Nanobody design against the amidohydrolase PncC

The target is nicotinamide-nucleotide amidohydrolase PncC from Eubacteriales, possibly a single domain of the protein.

Target sequence: MITLTDIDVIKLLRKNNLNADTLQENVVAKLREKGVRLATAESCTGGLLSERITAVSGASDVFDFGVCTYANEMKHKVLGVSNETLSVLGAVSAETAMQMAEGARKISGADLAVSTTGIAGPTGGTPEKPIGLVFCGISTKDKSYAVKLMLGGSINKTNSRSYIRKLTSDAVFLTILSILQ

Starting nanobody: QVQLVESGGGLVQAGGSLKVSCAASGRTSSIKNMAWFRQAPGKEREFVSGIIDGEFILYADSVKGRFTISRDNTKNTVSLQMDSLKPEDTAVYYCAALNKSFFLITTPDENLYWGQGTQVTVSS

Here is the predicted structure of the unmutated complex.
Amino acid sequence: MITLTDIDVIKLLRKNNLNADTLQENVVAKLREKGVRLATAESCTGGLLSERITAVSGASDVFDFGVCTYANEMKHKVLGVSNETLSVLGAVSAETAMQMAEGARKISGADLAVSTTGIAGPTGGTPEKPIGLVFCGISTKDKSYAVKLMLGGSINKTNSRSYIRKLTSDAVFLTILSILQ
Amino acid sequence: QVQLVESGGGLVQAGGSLKVSCAASGRTSSIKNMAWFRQAPGKEREFVSGIIDGEFILYADSVKGRFTISRDNTKNTVSLQMDSLKPEDTAVYYCAALNKSFFLITTPDENLYWGQGTQVTVSS
């Protein structure tokens, strides 16, 4: 598993000459070019992935389904995340993120599904799972895996929740573009 | 086409060091992204380290702080210095390349150029 920091996400955007505020346009364009349908399963981002995708004209060509499963019971009921995974590893874990993405892909029939589960703050962190810890799940027909994000390290203290949520969405979109390249 | 040839594999004791190298030949002017993957017996091929367009470097969590990737652009060679080796680092190490400057090579993909692999064995 790889870990990306907020600095890594910002460097990747700069390196690729991508604008964080319009990144969703690149994602929709690439999905259309490759003929790939996307689904989303969101927790800490609260619908931000779906919002950014659907803000692009033509998104209905590539996006049929997104869900926000904010409570653990809804992750289980809606997406089929196992109760054992939730009780043993917790909602903020690579396995929960992978199962969320798998659930969204199965429900929607999408080619690619992505998920987010993490601790946006300002509260809810522990030494083991600090504020800014986010797991992004990825699911295709061939494989499921996770990317770990550590977005709390260089923070603007006044807007850390919004910062973490926004950078999570940027990291997910960068990951989608990397998969589809 | 592009050909990738790994070298420098071998047997080393735990705690030791080894350097593997990958030389690219053929139409190499289009090669922007290079990475190391590894495959242990009975396991899937996994990402180890990558270098994008000569500057952005990423490591798998399992090797961070022990492994160092570098690239010699004049020779189209990417190298992986492996320090503090552990028995779990035992694998065939594969060089991979992508002819696009976009993003990370972090997952095995049919669009990657692959080398033949070099065996690294770490004895306890």

The site brings together the N-terminal strand (I2 to L4), the helical stretch from D8 to N16, a strand carrying K143, Y145 and V147, and the C-terminal helix leading to Q181. Numbering runs sequentially along each chain, without an antibody scheme, and all replacements are in the binder. Every structure and effect on binding described here comes from prediction, not laboratory testing.

Trial 1. The predicted interaction between the target and the T107D variant suffers badly. In CDR3, T107 rests against target K143 and Y145, whereas the aspartate variant has no reliable placement. A nearby lysine, it seems, does not guarantee that an acid will fit.

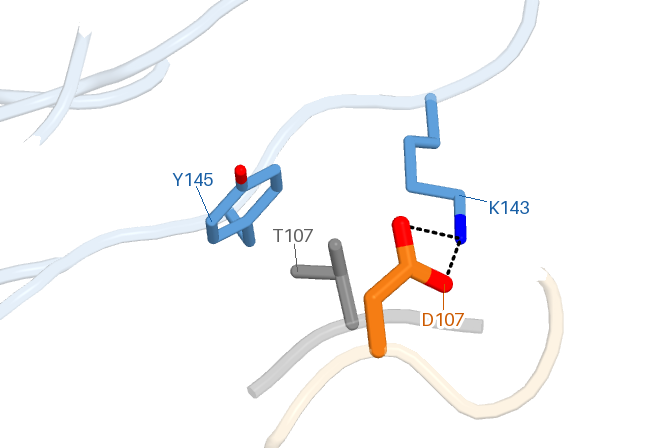
T107D beside target K143 and Y145, with the old side chain gray, the new one orange and target residues blue. Dashes in these pictures mark polar contacts in a single prediction; a bond that most other predictions lack is treated as absent in the text.

Trial 2. F56L/T107S is expected to weaken the complex greatly. In CDR2, F56 covers target D8, K11 and L12, and leucine loses K11. S107 hydrogen-bonds to target K143 but gives up Y145. Elsewhere, binder S101 gains a backbone bond to target Q181, while binder D61 loses one to the T3 backbone. Lost packing may outweigh the new bonds, though neither replacement is isolated.

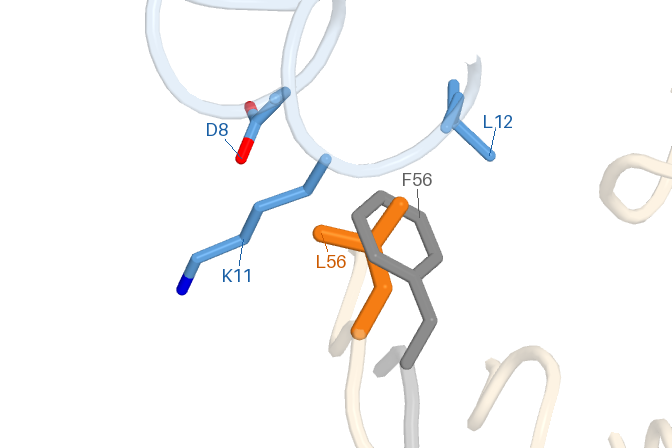
F56L with target D8, K11 and L12.

Trial 3. Predicted affinity following L104D turns out much lower. L104 in CDR3 contacts target L12, and its backbone hydrogen-bonds to S178 and Q181. The variant cannot be placed with confidence, plausibly because a carboxylate is costly to desolvate against a leucine.

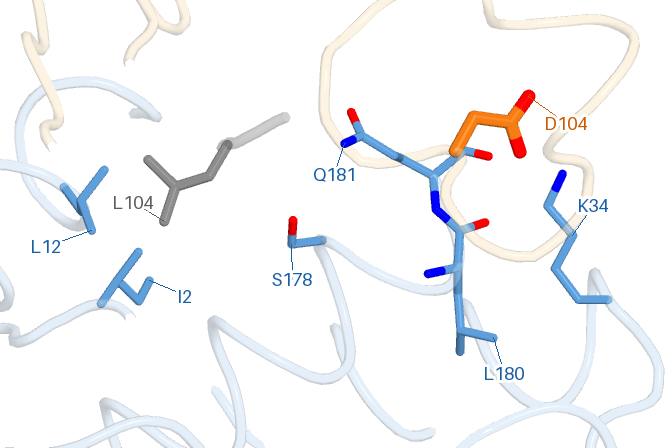
L104D laid onto the earlier pose, near target L12, S178 and Q181.

Trial 4. Introduced into the binder, F103G gives a modelled affinity that is severely compromised. F103 lies against L174 and S178 of the target's C-terminal helix, and no dependable arrangement emerges without it. Glycine removes the ring and probably loosens CDR3 as well.

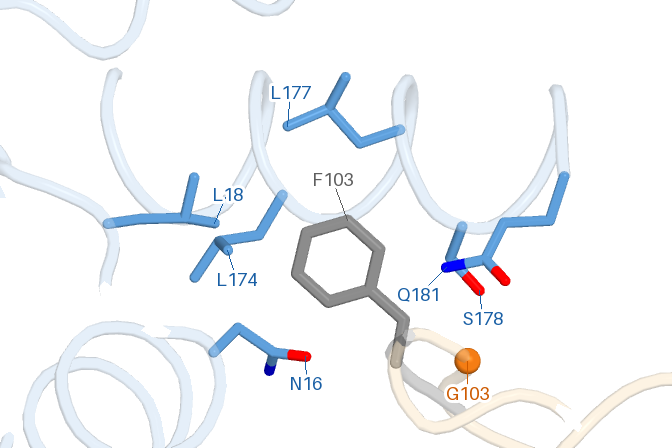
F103G with target residues including L174 and S178.

Trial 5. The modelled interaction with the T106V variant is essentially unaffected. Both side chains meet target I2, although binder L58 loses its contact there. Valine has much the same shape as threonine, so the CDR3 hydroxyl apparently adds little in this pose.

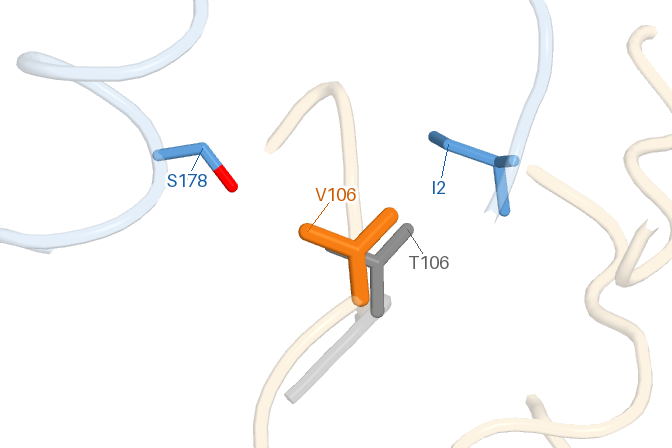
T106V with target I2 and S178.

Trial 6. Y59I/S101N/D109L is expected to leave the complex about as stable as before. All three positions are peripheral: 59 in CDR2 grazes target I2 either way, while in CDR3, 101 extends its light contact from N16 to K15, and 109 from I179 to S178 and Q181. Binder L104 gains target L4 and T175 as binder L58 loses L4, with no evident net benefit.

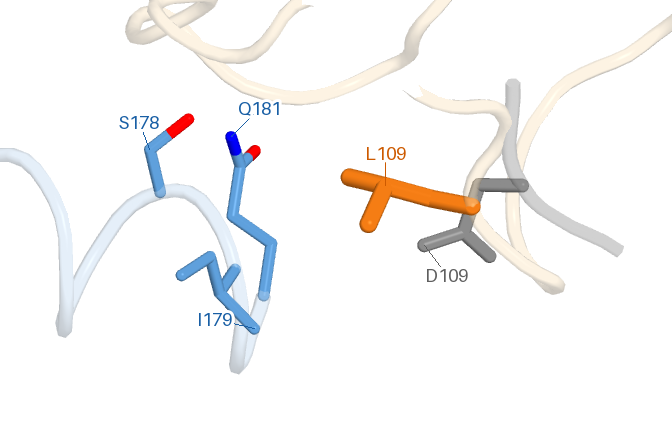
D109L with target S178, I179 and Q181.

Trial 7. Computed affinity following L104E turns out far lower. The leucine's contact with target L12 and backbone bonds to S178 and Q181 give way to an unresolved placement. Extra length does not rescue an acid here, which suggests that charge is the difficulty.

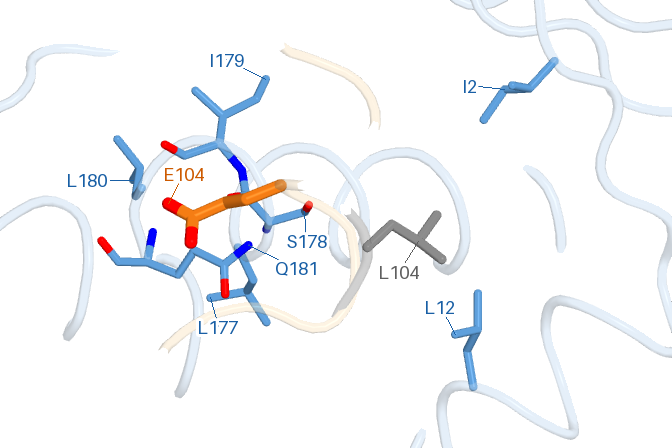
L104E laid onto the earlier pose, near target residues including L12, S178 and Q181.

Trial 8. Introduced together, I52V/F56L/L104D gives a predicted affinity that is heavily compromised. Originally, I52 in CDR2 brushes target L12 and K15, F56 covers D8, K11 and L12, and L104 also meets L12. The variant has no trustworthy binding mode. L104D does this alone, so we learn little about its companions.

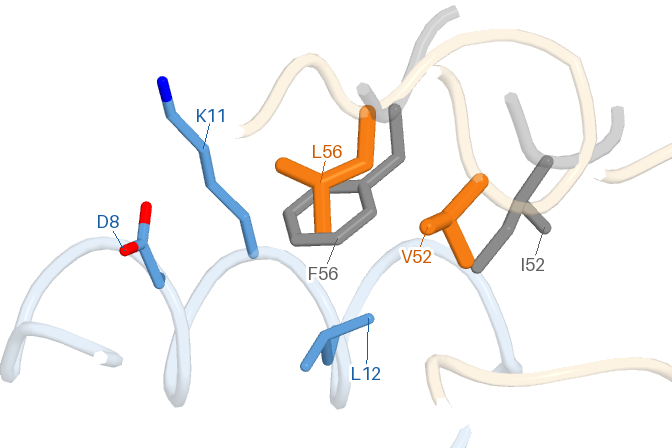
F56L and I52V with target D8, K11 and L12.

Trial 9. The computed interaction with the L58I/S101A/F102S variant suffers greatly. L58 in CDR2 had contacted target I2 and L4, S101 had skimmed N16, and F102 in CDR3 had spanned N16, L18, L177 and Q181. No convincing complex remains. Losing that broad aromatic contact is the likeliest cause, but it is not tested separately.

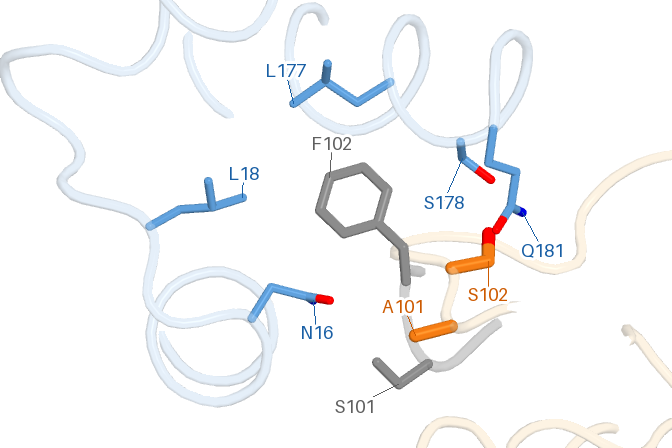
F102S and S101A laid onto the earlier pose, near target N16, L18, L177, S178 and Q181.

Trial 10. D53V/F102T is expected to weaken the complex. Valine removes the salt bridge from D53 in CDR2 to target K15, leaving only glancing contact with K15 and N16. T102 still touches target Q181 but loses the backbone bond to it, along with N16, L18 and L177. Either loss could account for the decline.

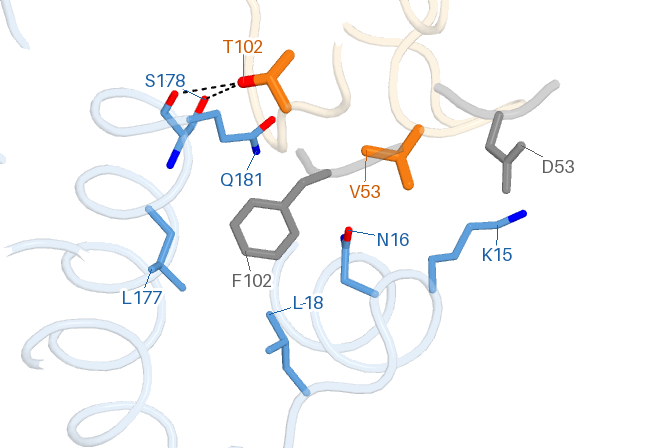
F102T and D53V with target residues including K15, L18, L177 and Q181.

Trial 11. Predicted affinity following S101V/L104I/T107D turns out much lower. These CDR3 positions had met target N16 (lightly), L12, and K143 and Y145, respectively, and none can now be located reliably. Since T107D alone is as disruptive, this says little about isoleucine at 104.

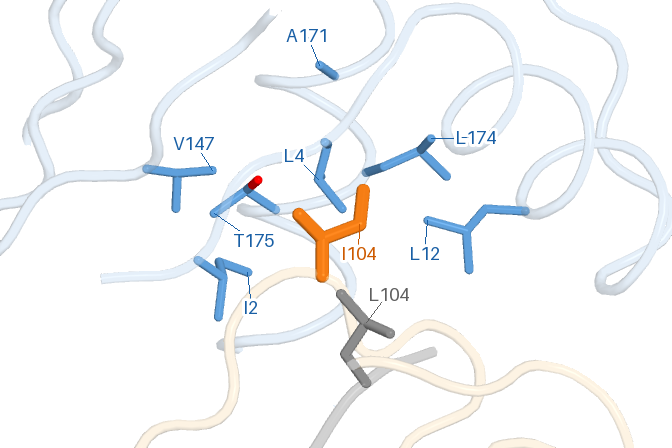
L104I laid onto the earlier pose, near target residues including L4, L12, L174 and T175.

Trial 12. Introduced into the binder, E55D gives a predicted affinity that is improved, and the variant becomes the running best. E55 in CDR2 only brushes target K15, whereas D55 forms a salt bridge with it. Binder I52 and F56 also close against K15, and L104 reaches target L4. With the charge unchanged, the shorter side chain presumably positions its carboxylate better.

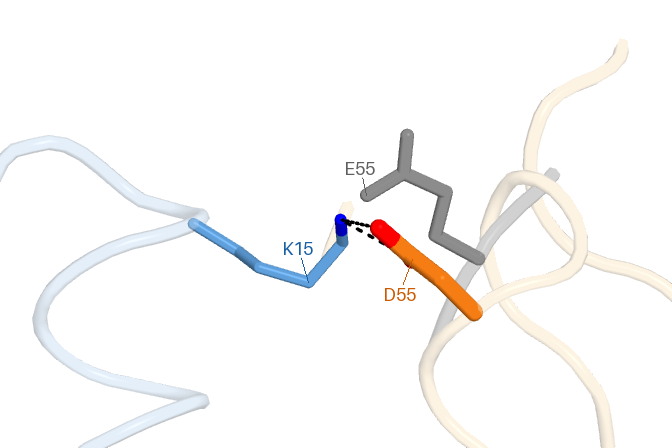
E55D with target K15.

Trial 13. The predicted interaction with the L98G variant suffers, so E55D alone is kept. L98 in CDR3 hardly reaches target Q181, and glycine makes no lasting contact, yet the binder shifts. S101, F102 and F103 find new contacts with target S178, L12 and L4, respectively, but the D53 salt bridge to K15 goes, as do the I52–K15 and L58–L4 contacts. The leucine may support the loop's shape.

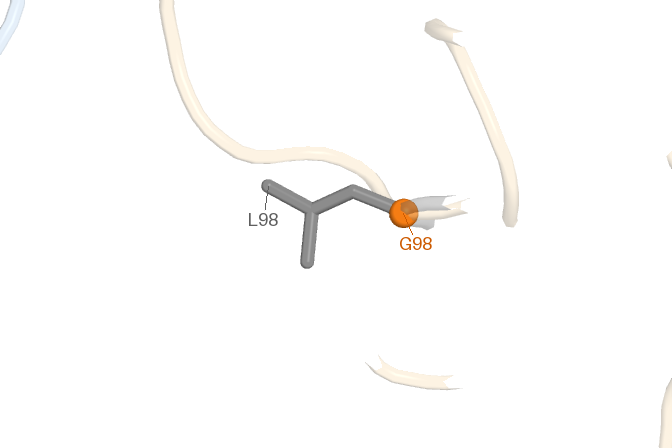
L98G, with the old binder laid onto the new pose and no target residue close enough to draw.

Trial 14. F56A/T107V is expected to weaken the complex sharply. In the running best, F56 covers target D8, K11, L12 and K15, and T107 touches Y145. The variant's position is uncertain. Stripping the ring from that helix face is a plausible cause, although valine may contribute.

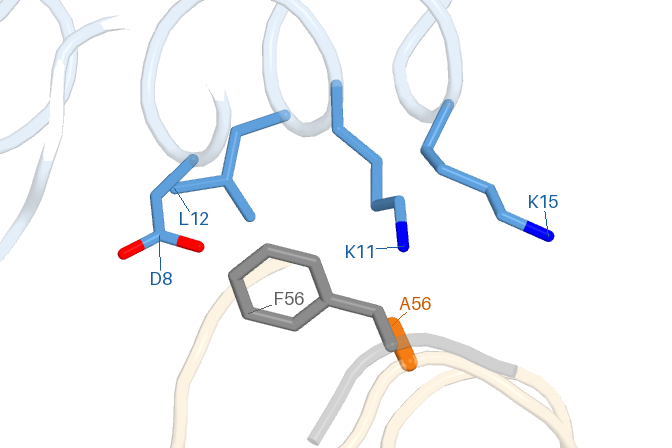
F56A with target D8, K11, L12 and K15.

Trial 15. Modelled affinity following L58V/K100H/E110Q turns out higher, and all three join E55D in the running best. V58 keeps target I2 but releases L4. In CDR3, K100 and E110 had no persistent contacts; H100 and Q110 both meet target Q181, with Q110 hydrogen-bonding to its backbone. The binder shifts, and S101 takes over F102's backbone bond to target N16. F102 settles against N16 and L18, while F103 leaves N16 and L177. Engaging the target's C-terminus may explain the gain, but the credit cannot be divided.

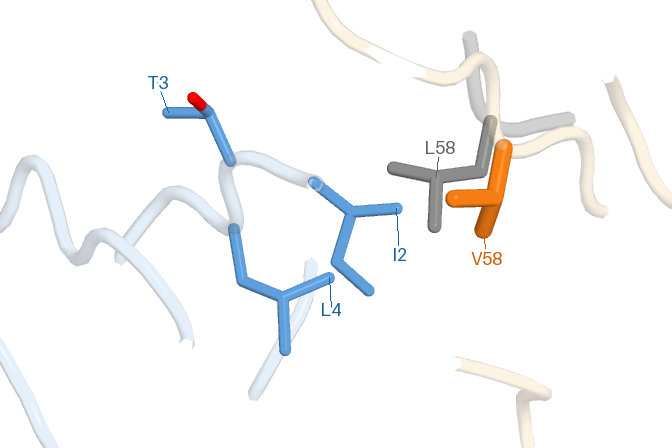
L58V with target I2, T3 and L4.

Trial 16. Introduced together, K32R/S101A gives a computed affinity that is improved, and both are kept. K32 in CDR1 had no stable partner, while arginine hydrogen-bonds to the backbone of target K15. A101 loses serine's contact with K15 but retains the backbone bond to N16, which needs no hydroxyl. The arginine's new bond is the likelier contributor, though it is not isolated.

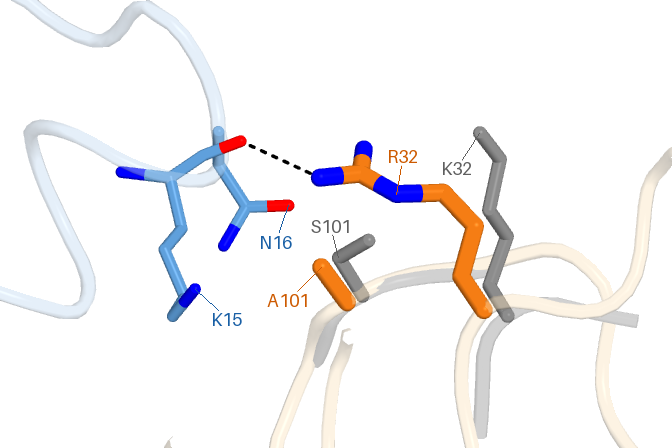
S101A and K32R with target K15 and N16.

The best design overall carries K32R/E55D/L58V/K100H/S101A/E110Q. It is predicted to bind far better than the starting nanobody, with a confidently modelled interface.

Final nanobody: QVQLVESGGGLVQAGGSLKVSCAASGRTSSIRNMAWFRQAPGKEREFVSGIIDGDFIVYADSVKGRFTISRDNTKNTVSLQMDSLKPEDTAVYYCAALNHAFFLITTPDQNLYWGQGTQVTVSS

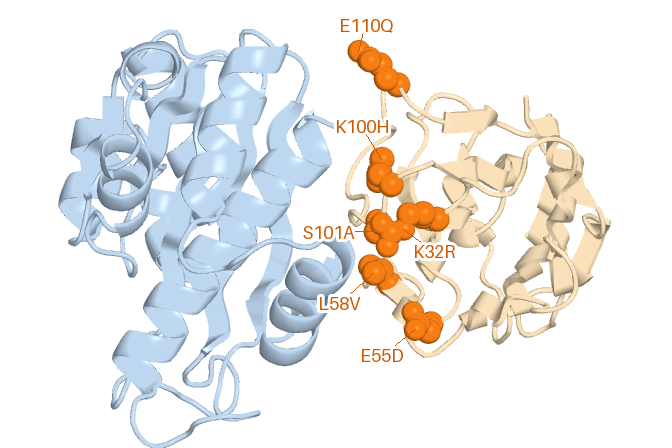
The final complex, with the target pale blue, the binder pale orange and side chains that differ from the start as orange spheres.

The predictions favor a binder that surrounds target K15, with aspartates at 53 and 55 for its charge, arginine at 32 for its backbone, and phenylalanine at 56 along the same helix. They also favor large hydrophobic groups in CDR3. In the final model, F102 spans target N16, L18, L177, S178 and Q181, F103 lies among I2, L4, L12, L174, T175 and S178, and I105 meets I2, Y145, V147 and I179. The support is direct for F103, whereas F56 and F102 change only in combinations.

Around this core, binder H100 meets target Q181, the A101 backbone bonds to N16, and T106 now bonds to Y145. Binder F47 and V58 cover target I2, while the framework acids contribute too, D61 bonding to M1 and T3 and E44 pairing with K143. The predictions argue against smaller side chains in place of the three CDR phenylalanines, acids at 104, aspartate at 107 and glycine at 98, even though L98 itself scarcely meets the target.